The target is a TadE-like domain-containing protein from Acetobacteraceae.

Target sequence: MVRRLRSLLPRLGNRGAYALEFALLTPVFLTLVTMTMEIAWQLAIGAGLDHGTRVAARWASTGQSAPSGLSNSQYVARVIAQSSGMPIVATNLTVVTEAFSSISTLNGSGTAGLGNAGQIVRYRITYQSNALTPVGRSLVPNGLFRHTTSVVTRNEPYAIR

Starting binder sequence: DDGNHIYFVLKAKVGDEIVFKFVAYVNLGNPEDLKKFLEEAKEATEEFLEKAKEHGFSEELIEELEDFIDFLDFLL

Computed backbone of the complex, before any changes:
Amino acid sequence: MVRRLRSLLPRLGNRGAYALEFALLTPVFLTLVTMTMEIAWQLAIGAGLDHGTRVAARWASTGQSAPSGLSNSQYVARVIAQSSGMPIVATNLTVVTEAFSSISTLNGSGTAGLGNAGQIVRYRITYQSNALTPVGRSLVPNGLFRHTTSVVTRNEPYAIR
Amino acid sequence: DDGNHIYFVLKAKVGDEIVFKFVAYVNLGNPEDLKKFLEEAKEATEEFLEKAKEHGFSEELIEELEDFIDFLDFLL
């Protein structure tokens, strides 16, 4: 932002000098407003992602499987997008799920998938979010903000269900 | 997991005097940073408003700054 608020400064008298000062400060204020909107938007996307992930984890914890023609990770991504309350695009989601027999093994790698009854499942979700504003597009590579979230839940016992 | 981390500095001067300064760091993986960011933006805007009044800036700019402060209060 050090660039150039300089322009040819003129001959405008008192009102001109005042208007010129306003003109030089307006881009700064607009940048603040735009940046505030972008950051608030991206944090709302992140909250929606976290909420959607918890909904998807709850769905999966009941032992349900994806409809025919979809992988489990594709359907989890769809549930996340649909339940987030935000315009999250399912195809921009990366869904990794790992199952564990006990909490003590969470520091390592688990078994891919949605796990069996009673197992612990870790959901790791990454989302690439388009910047809302031109200022936001300049803040991140390719205009894409990266959001990550992780949820750990235990599957329901199938003996009851 | 680390979210995307955003750091930025925004300054403006009238003559040699800084009339607006905003420094922020945001972790997009931490939703609690929204409130902190909005509080910092409000403080920066309030200081800018004070300087705008001191320098006799237009009532239109002053109203816009006051409206933005009200908007931040609504979000907070």
């Amino acid at each position: 932002m050090v660039r150039r608020l300089r322009s040819l400064l003129p001959r405008l008298g008192n009102r001109g000098a005042y208007a010129l000062e306003f003109a030089l400060l307006t881009p700064v204020f607009l940048t603040l407003v735009t940046m505030t909107m972008e950051i608030a938007w991206q944090l709302a996307i992140g909250a929606g992602l976290d909420h959607g992930t918890r909904v998807a984890a709850r769905w999966a914890s009941t032992g349900q499987s994806a409809p025919s023609g979809l992988s489990n990770s594709q359907y989890v991504a769809r549930v996340i997008a649909q339940s987030s309350g935000m315009p999250i695009v399912a195809t921009n989601l990366t869904v990794v799920t790992e199952a564990f027999s006990s909490i003590s093994t969470l520091n390592g790698s688990g078994t891919a998938g949605l796990g069996n009854a009673g197992q612990i499942v870790r959901y790791r979700i990454t989302y690439q979010s388009n910047a809302l504003t031109p200022v936001g597009r300049s803040l991140v590579p390719n205009g894409l903000f990266r959001h990550t979230t992780s949820v750990v839940t235990r599957n329901e016992p199938y003996a009851i269900r | 997991d680390d979210g995307n981390h955003i750091y930025f500095v925004l300054k403006a001067k009238v003559g040699d005097e800084i009339v607006f300064k905003f420094v922020a760091y945001v972790n997009l993986g931490n939703p609690e940073d929204l409130k902190k960011f909005l509080e910092e933006a409000k403080e920066a805007t309030e200081e800018f408003l004070e300087k705008a009044k001191e320098h006799g800036f237009s009532e239109e700019l002053i109203e816009e700054l006051e409206d933005f402060i009200d908007f931040l209060d609504f979000l907070l």

All structures and effects described here are model-based predictions, and none has been tested experimentally.

The first candidate is G3A/V14G/V26L. In the binder, G3 grazes target R146 and T148, V14 has no steady partner, and V26 packs against target I39. Assuming the binder acquires these substitutions, the complex is expected to be less stable. No reliable pose emerges, so the contacts cannot say why, and the starting sequence remains the working design.

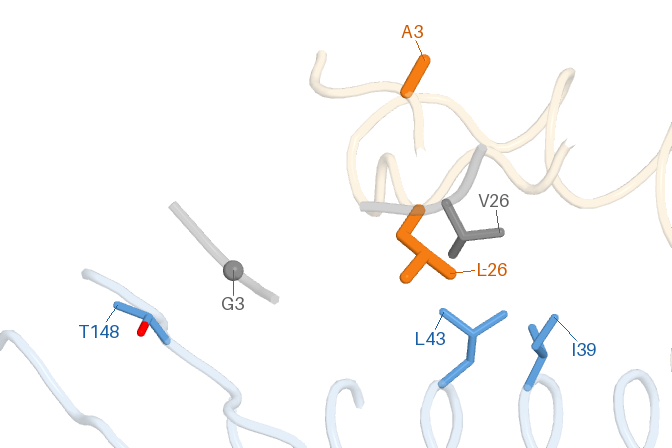
V26L and G3A near target I39, L43 and T148, with old side chains gray, new ones orange and target residues blue. Only one of the repeated predictions is pictured each time, with dashes for its possible hydrogen bonds; a bond that most other predictions lack is treated as absent in the text.

D1S changes the binder's N-terminal residue, which rests on target T148. In our computational screen, it is predicted to strengthen binding greatly, and it is carried forward. S1 only brushes target D50, T148 and T149, but binder D2 now makes a backbone-to-backbone hydrogen bond with T148. Removing a negative charge near D50 probably lets the terminus settle against the target's strand.

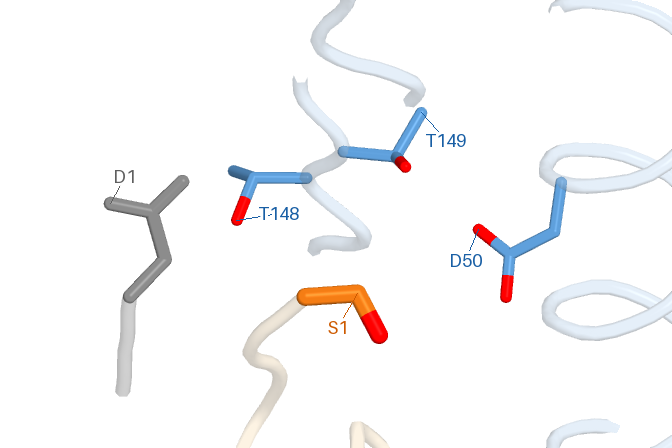
D1S beside target D50, T148 and T149, with the old binder laid onto the new pose.

F48H/L65Q alters binder helix residues that cover target F22, L25 and F29 (F48) and F29 alone (L65). The prediction: a much worse binder. H48 keeps only L25, while Q65 still meets F29. Polar side chains are likely poor partners for this greasy stretch of helix.

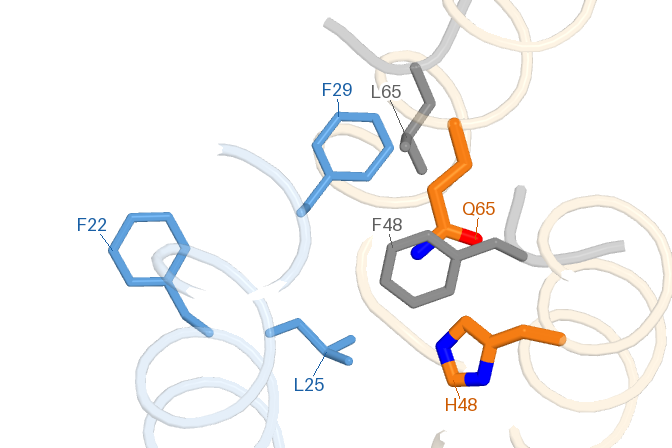
F48H and L65Q with target F22, L25 and F29.

Next comes L28V/L34F/F68Y. The binder's loop residue L28 touches target I39, Q42, L43 and F145, its L34 touches A40 and L43, and its F68 touches F29, L32 and V33. With these substitutions the modelled complex is more stable, and it becomes the working design. V28 keeps Q42 and F145, F34 spreads onto T36 and I39, and Y68 adds a hydrogen bond to T36. Binder S1 also engages target G46 and D50. The larger ring at 34 may fill room freed at 28, though no single substitution can take the credit.

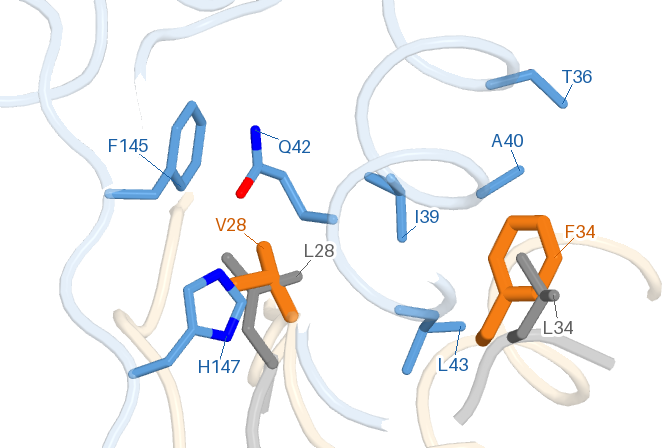
L28V and L34F among target T36, I39, A40, Q42, L43 and F145.

In F8V/V14K/F34Q, the binder's F8 starts out on target T31, L32 and M35, V14 skims E21 and L25, and F34 spans T36, I39, A40 and L43. The screen predicts much weaker binding. V8 retains only M35, Q34 retains I39 and L43, and the binder's N-terminal hydrogen bonds to D50 and T148 disappear. K14 forms a salt bridge with target E21, which apparently cannot repay the lost aromatic packing.

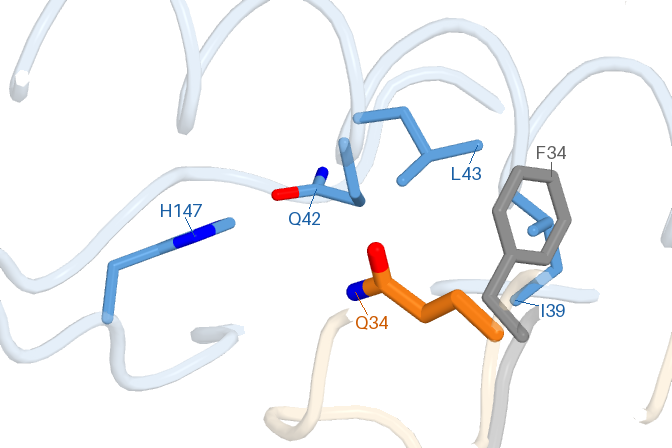
F34Q near target I39, Q42 and L43, with the old binder laid onto the new pose.

S1D/V28A/F57L involves binder S1, which sits on target G46 and hydrogen-bonds to D50, along with V28 on Q42 and F145, and F57 on L25. The computed verdict: a worse binder. D1 leaves G46 and D50, A28 loses Q42, and L57 shifts to target A19 and F22. The backbone bonds to target R146 and T148 also go, consistent with an acidic terminus being unwelcome near D50.

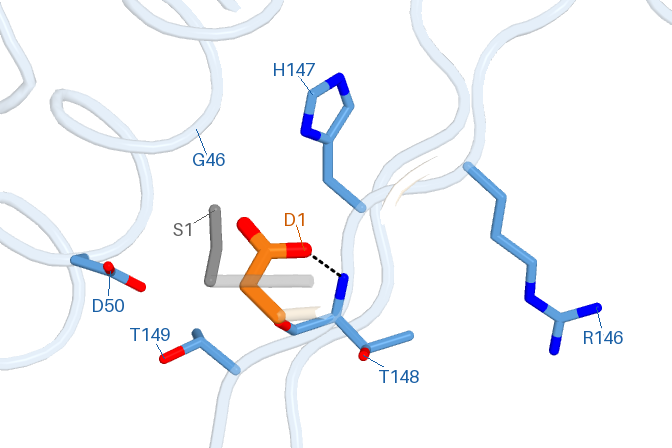
S1D with target G46, D50, R146 and T148.

V14L/H55Y changes binder V14, in faint contact with target E21 and L25, and H55, which has no regular partner. Assuming the binder takes both, the complex is expected to be more stable, so both join the working design. Neither new side chain holds a steady target contact, leaving the gain unexplained by the interface; better support of the binder's own fold is one possibility.

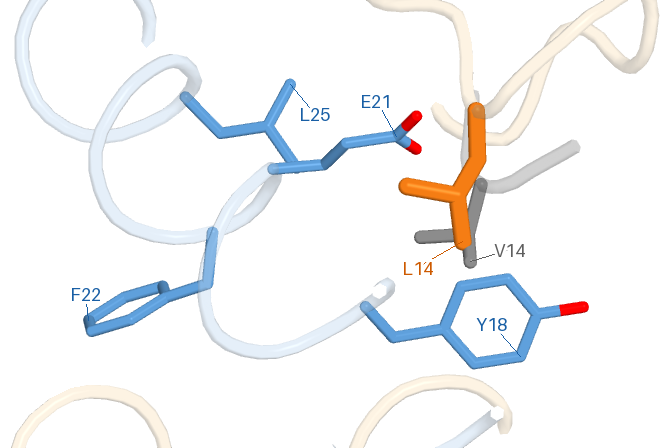
V14L near target Y18, E21, F22 and L25.

In L10A/L38N/E54D, the binder's strand residue L10 lies against target V28, T31 and L32, while L38 just reaches T36 and E54 has no steady contact. Our screen predicts stronger binding, and the set is kept. A10 touches only L32, N38 and D54 add nothing new, and binder F37 gains target M35. A smaller residue at 10 might let the sheet sit closer to the target helix, but its effect is not isolated.

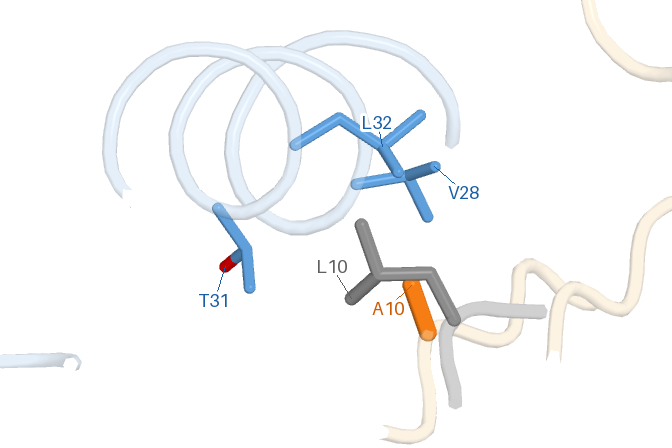
L10A facing target V28, T31 and L32.

I6W replaces a binder strand residue nestled among target M35, I39 and L139. The predicted result: a far worse binder. W6 keeps those partners and adds F145, yet binder N4 loses its backbone pairing with R146, and S1 its hydrogen bond to G46. The bulky indole probably wedges the N-terminal segment away from the target.

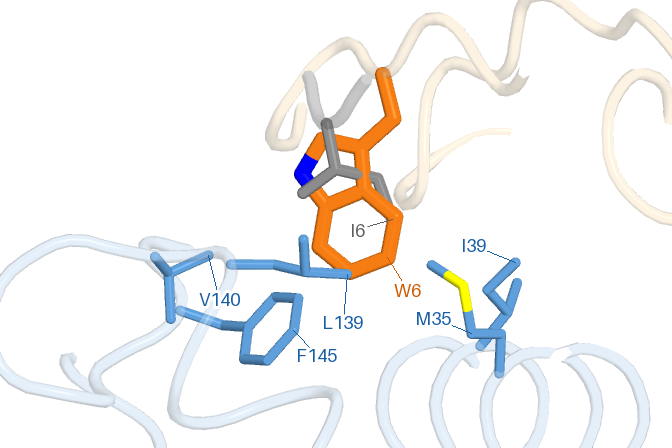
I6W among target M35, I39, L139 and F145.

For K13N/P31F/L61K, binder K13 begins at the fringe of target L24, P31 on L43, and L61 on L25. With this trio, the complex is computed to be less stable. N13 remains peripheral, F31 hardly reaches L43, and K61 has no steady contact. Giving up nonpolar packing on target leucines is the likely cost.

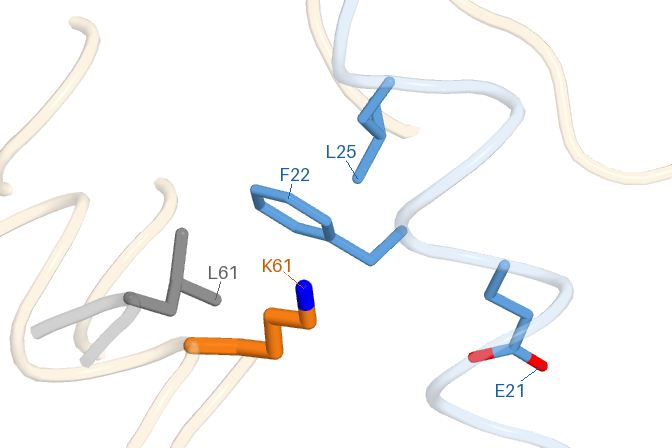
L61K near target E21, F22 and L25.

L14Q/E64D/L72F changes lightly engaged binder residues: L14 near target L12, L20 and L24, E64 near F29, and L72 near T36. In the screen, it is predicted to weaken binding sharply. Q14 hydrogen-bonds to target E21, D64 loses touch, and F72 skims L32, V33 and T36. Binder Y68 loses L32 and its bond to T36, so the new phenylalanine may be displacing a useful neighbor.

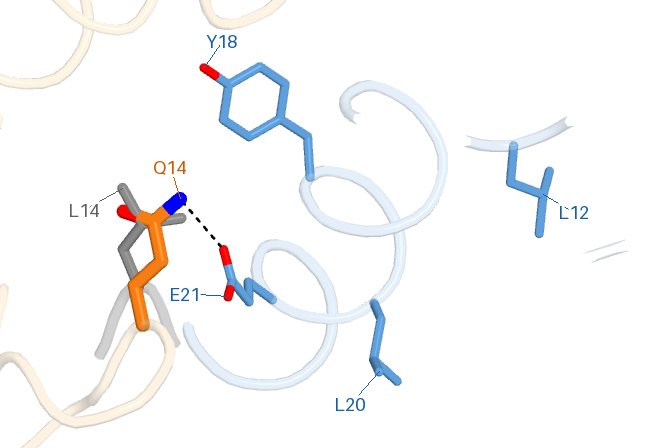
L14Q with target L12, Y18, L20 and E21.

In G3E/F20L/V28A, the binder's G3 grazes target R146 and H147, its F20 covers target V28 and L32, and its own V28 meets Q42 and F145. The model's answer: a much worse binder. E3 makes no salt bridge with R146, L20 trades L32 for F29, and A28 loses Q42. Binder S1 also leaves G46 and D50, suggesting that the terminal anchor is easily dislodged.

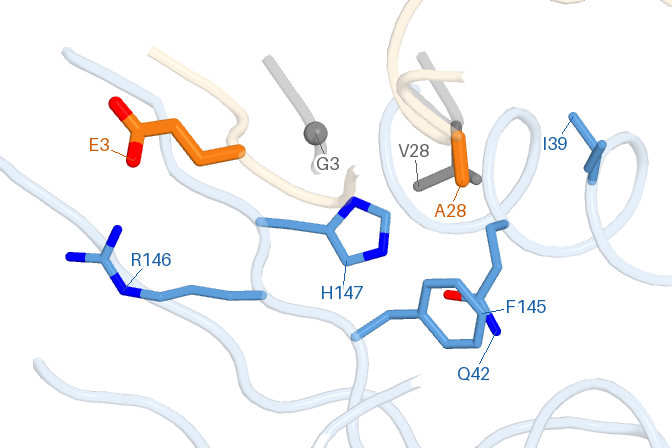
V28A and G3E near target Q42, F145, R146 and H147.

V28L/Y55H restores starting residues at binder V28, which contacts target Q42 and F145, and Y55, which has no stable partner. Should the binder acquire both, the modelled complex is far less stable. L28 adds target L43 and H55 brushes Y18, but S1 again loses G46 and D50. With binder F34 now in place, leucine may crowd this corner, although the change at 55 could also contribute.

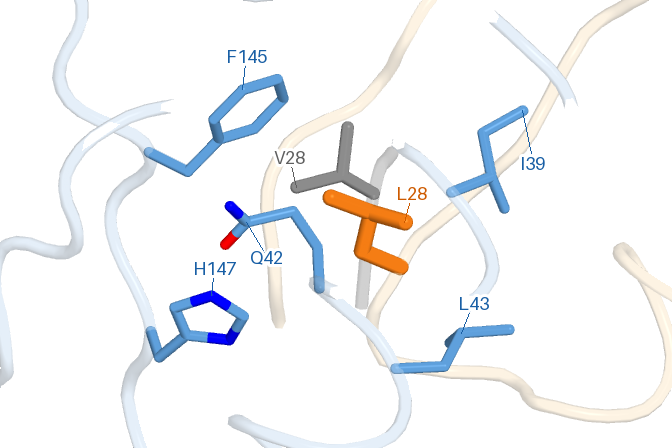
V28L among target I39, Q42, L43 and F145.

V28H/P31K alters binder V28, on target Q42 and F145, and P31, on L43. Our screen predicts a large loss of binding. There is no trustworthy pose to inspect, but larger, polar residues plausibly fit this mostly nonpolar patch badly.

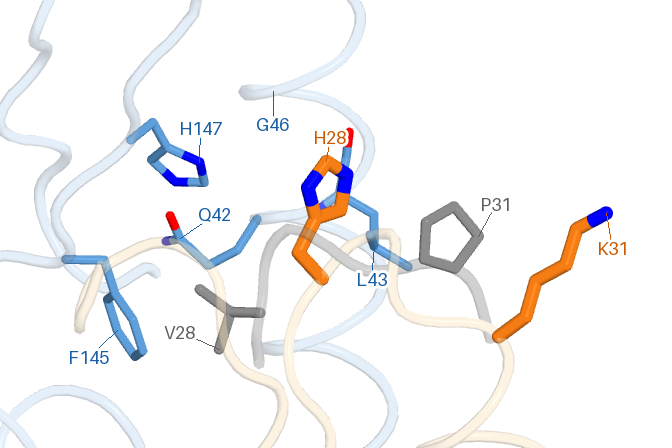
V28H and P31K near target Q42, L43 and F145, with the variant laid onto the earlier design's pose.

D2Y/G3Y replaces binder D2, whose backbone pairs with target T148, and G3, which skirts R146 and H147. The prediction here: a worse binder. Y2 lies against R146 instead of pairing with T148, Y3 makes only glancing contacts, and S1 releases G46 and D50. The rings seem to disturb a segment that depends on its backbone geometry.

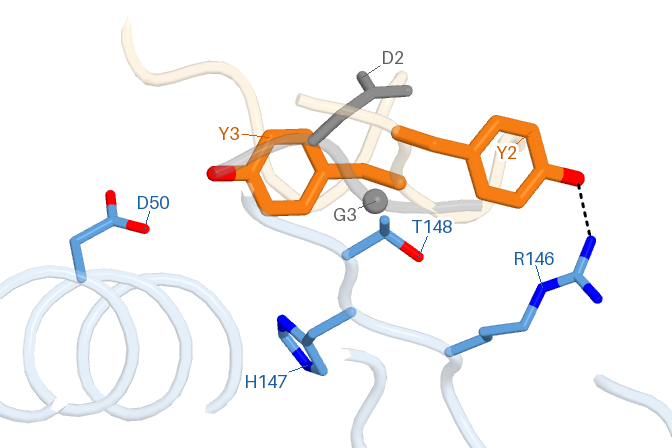
D2Y and G3Y with target D50, R146, H147 and T148.

In N4Y/F20N, binder N4 touches target F145 and bonds to the R146 backbone through both main chain and side chain, while F20 covers target V28 and L32. Given this pair, the complex is expected to be much less stable. Y4 adds V140 and P141 but forfeits the side-chain hydrogen bond, and N20 abandons its partners for L25. Each substitution probably removes chemistry well matched to its site.

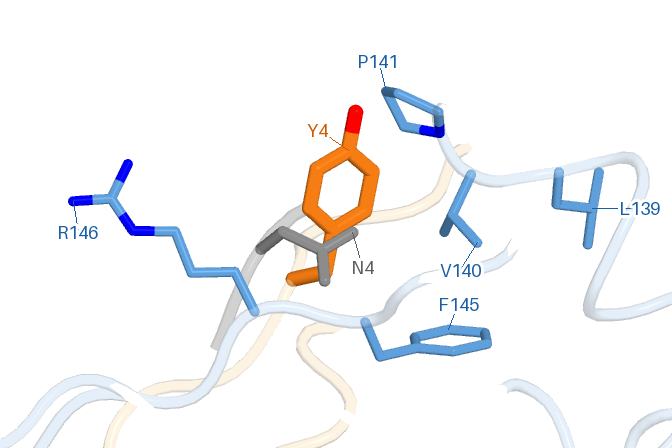
N4Y beside target V140, P141, F145 and R146.

F48D changes a binder helix residue that has no steady target contact in the working design. The screen predicts far weaker binding, and the model cannot place the binder with confidence. Since histidine here also fared badly, albeit alongside L65Q, F48 may be needed in the binder's hydrophobic core.

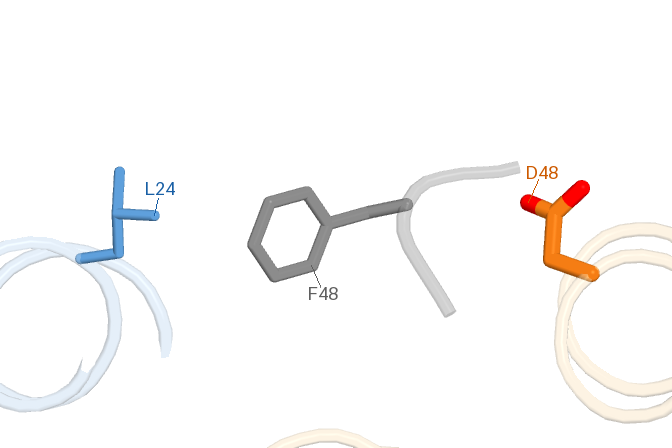
F48D near target L24, with the variant laid onto the earlier design's pose.

L14G removes a binder side chain that only grazes target L12, L20 and L24. The computed outcome: a much worse binder. No dependable pose results, as with the earlier candidate containing G14. Such light contacts hardly explain this, and flexible glycine may instead destabilize the binder's strand.

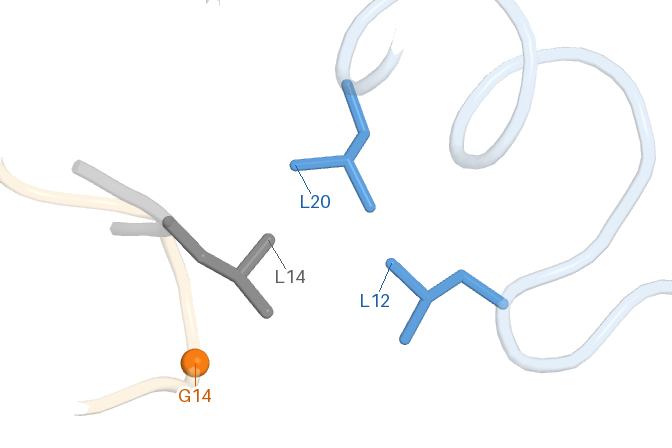
L14G near target L12 and L20, with the variant laid onto the earlier design's pose.

The best design overall carries D1S/L10A/V14L/L28V/L34F/L38N/E54D/H55Y/F68Y. It is predicted to bind far better than the start, with a confidently modelled interface.

Final binder sequence: SDGNHIYFVAKAKLGDEIVFKFVAYVNVGNPEDFKKFNEEAKEATEEFLEKAKDYGFSEELIEELEDYIDFLDFLL

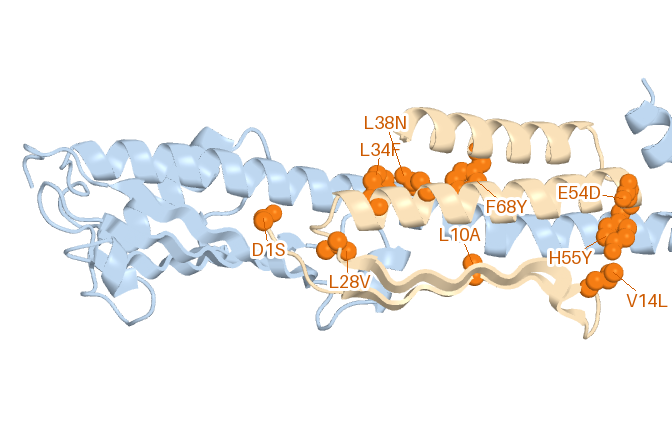
The whole final complex, with the target pale blue, the binder pale orange and side chains that differ from the start as orange spheres.

The predictions favor a binder that covers the target's hydrophobic helical face from L25 to L43 and ties its own N-terminus to the neighboring strand. At that terminus they prefer serine to aspartate near target D50, with binder D2 and N4 pairing with the backbone of T148 and R146, and glycine between them. Along the helix, they favor binder aromatics at 8, 20, 34 and 37 over target residues V28 to L43, leucines at 61 and 65 on target L25 and F29, and tyrosine at 68 to bond with T36. Binder positions 6 and 28 appear to need modest, branched side chains, isoleucine and valine, while alanine suffices at 10. Several of these preferences rest on combined substitutions or on contacts alone.

The models argue against extra bulk at binder position 6 or in the N-terminal loop, polar replacements on the hydrophobic face, glycine at 14 and aspartate at 48. New contacts do not appear to pay when they cost the terminal hydrogen bonds or the main nonpolar packing.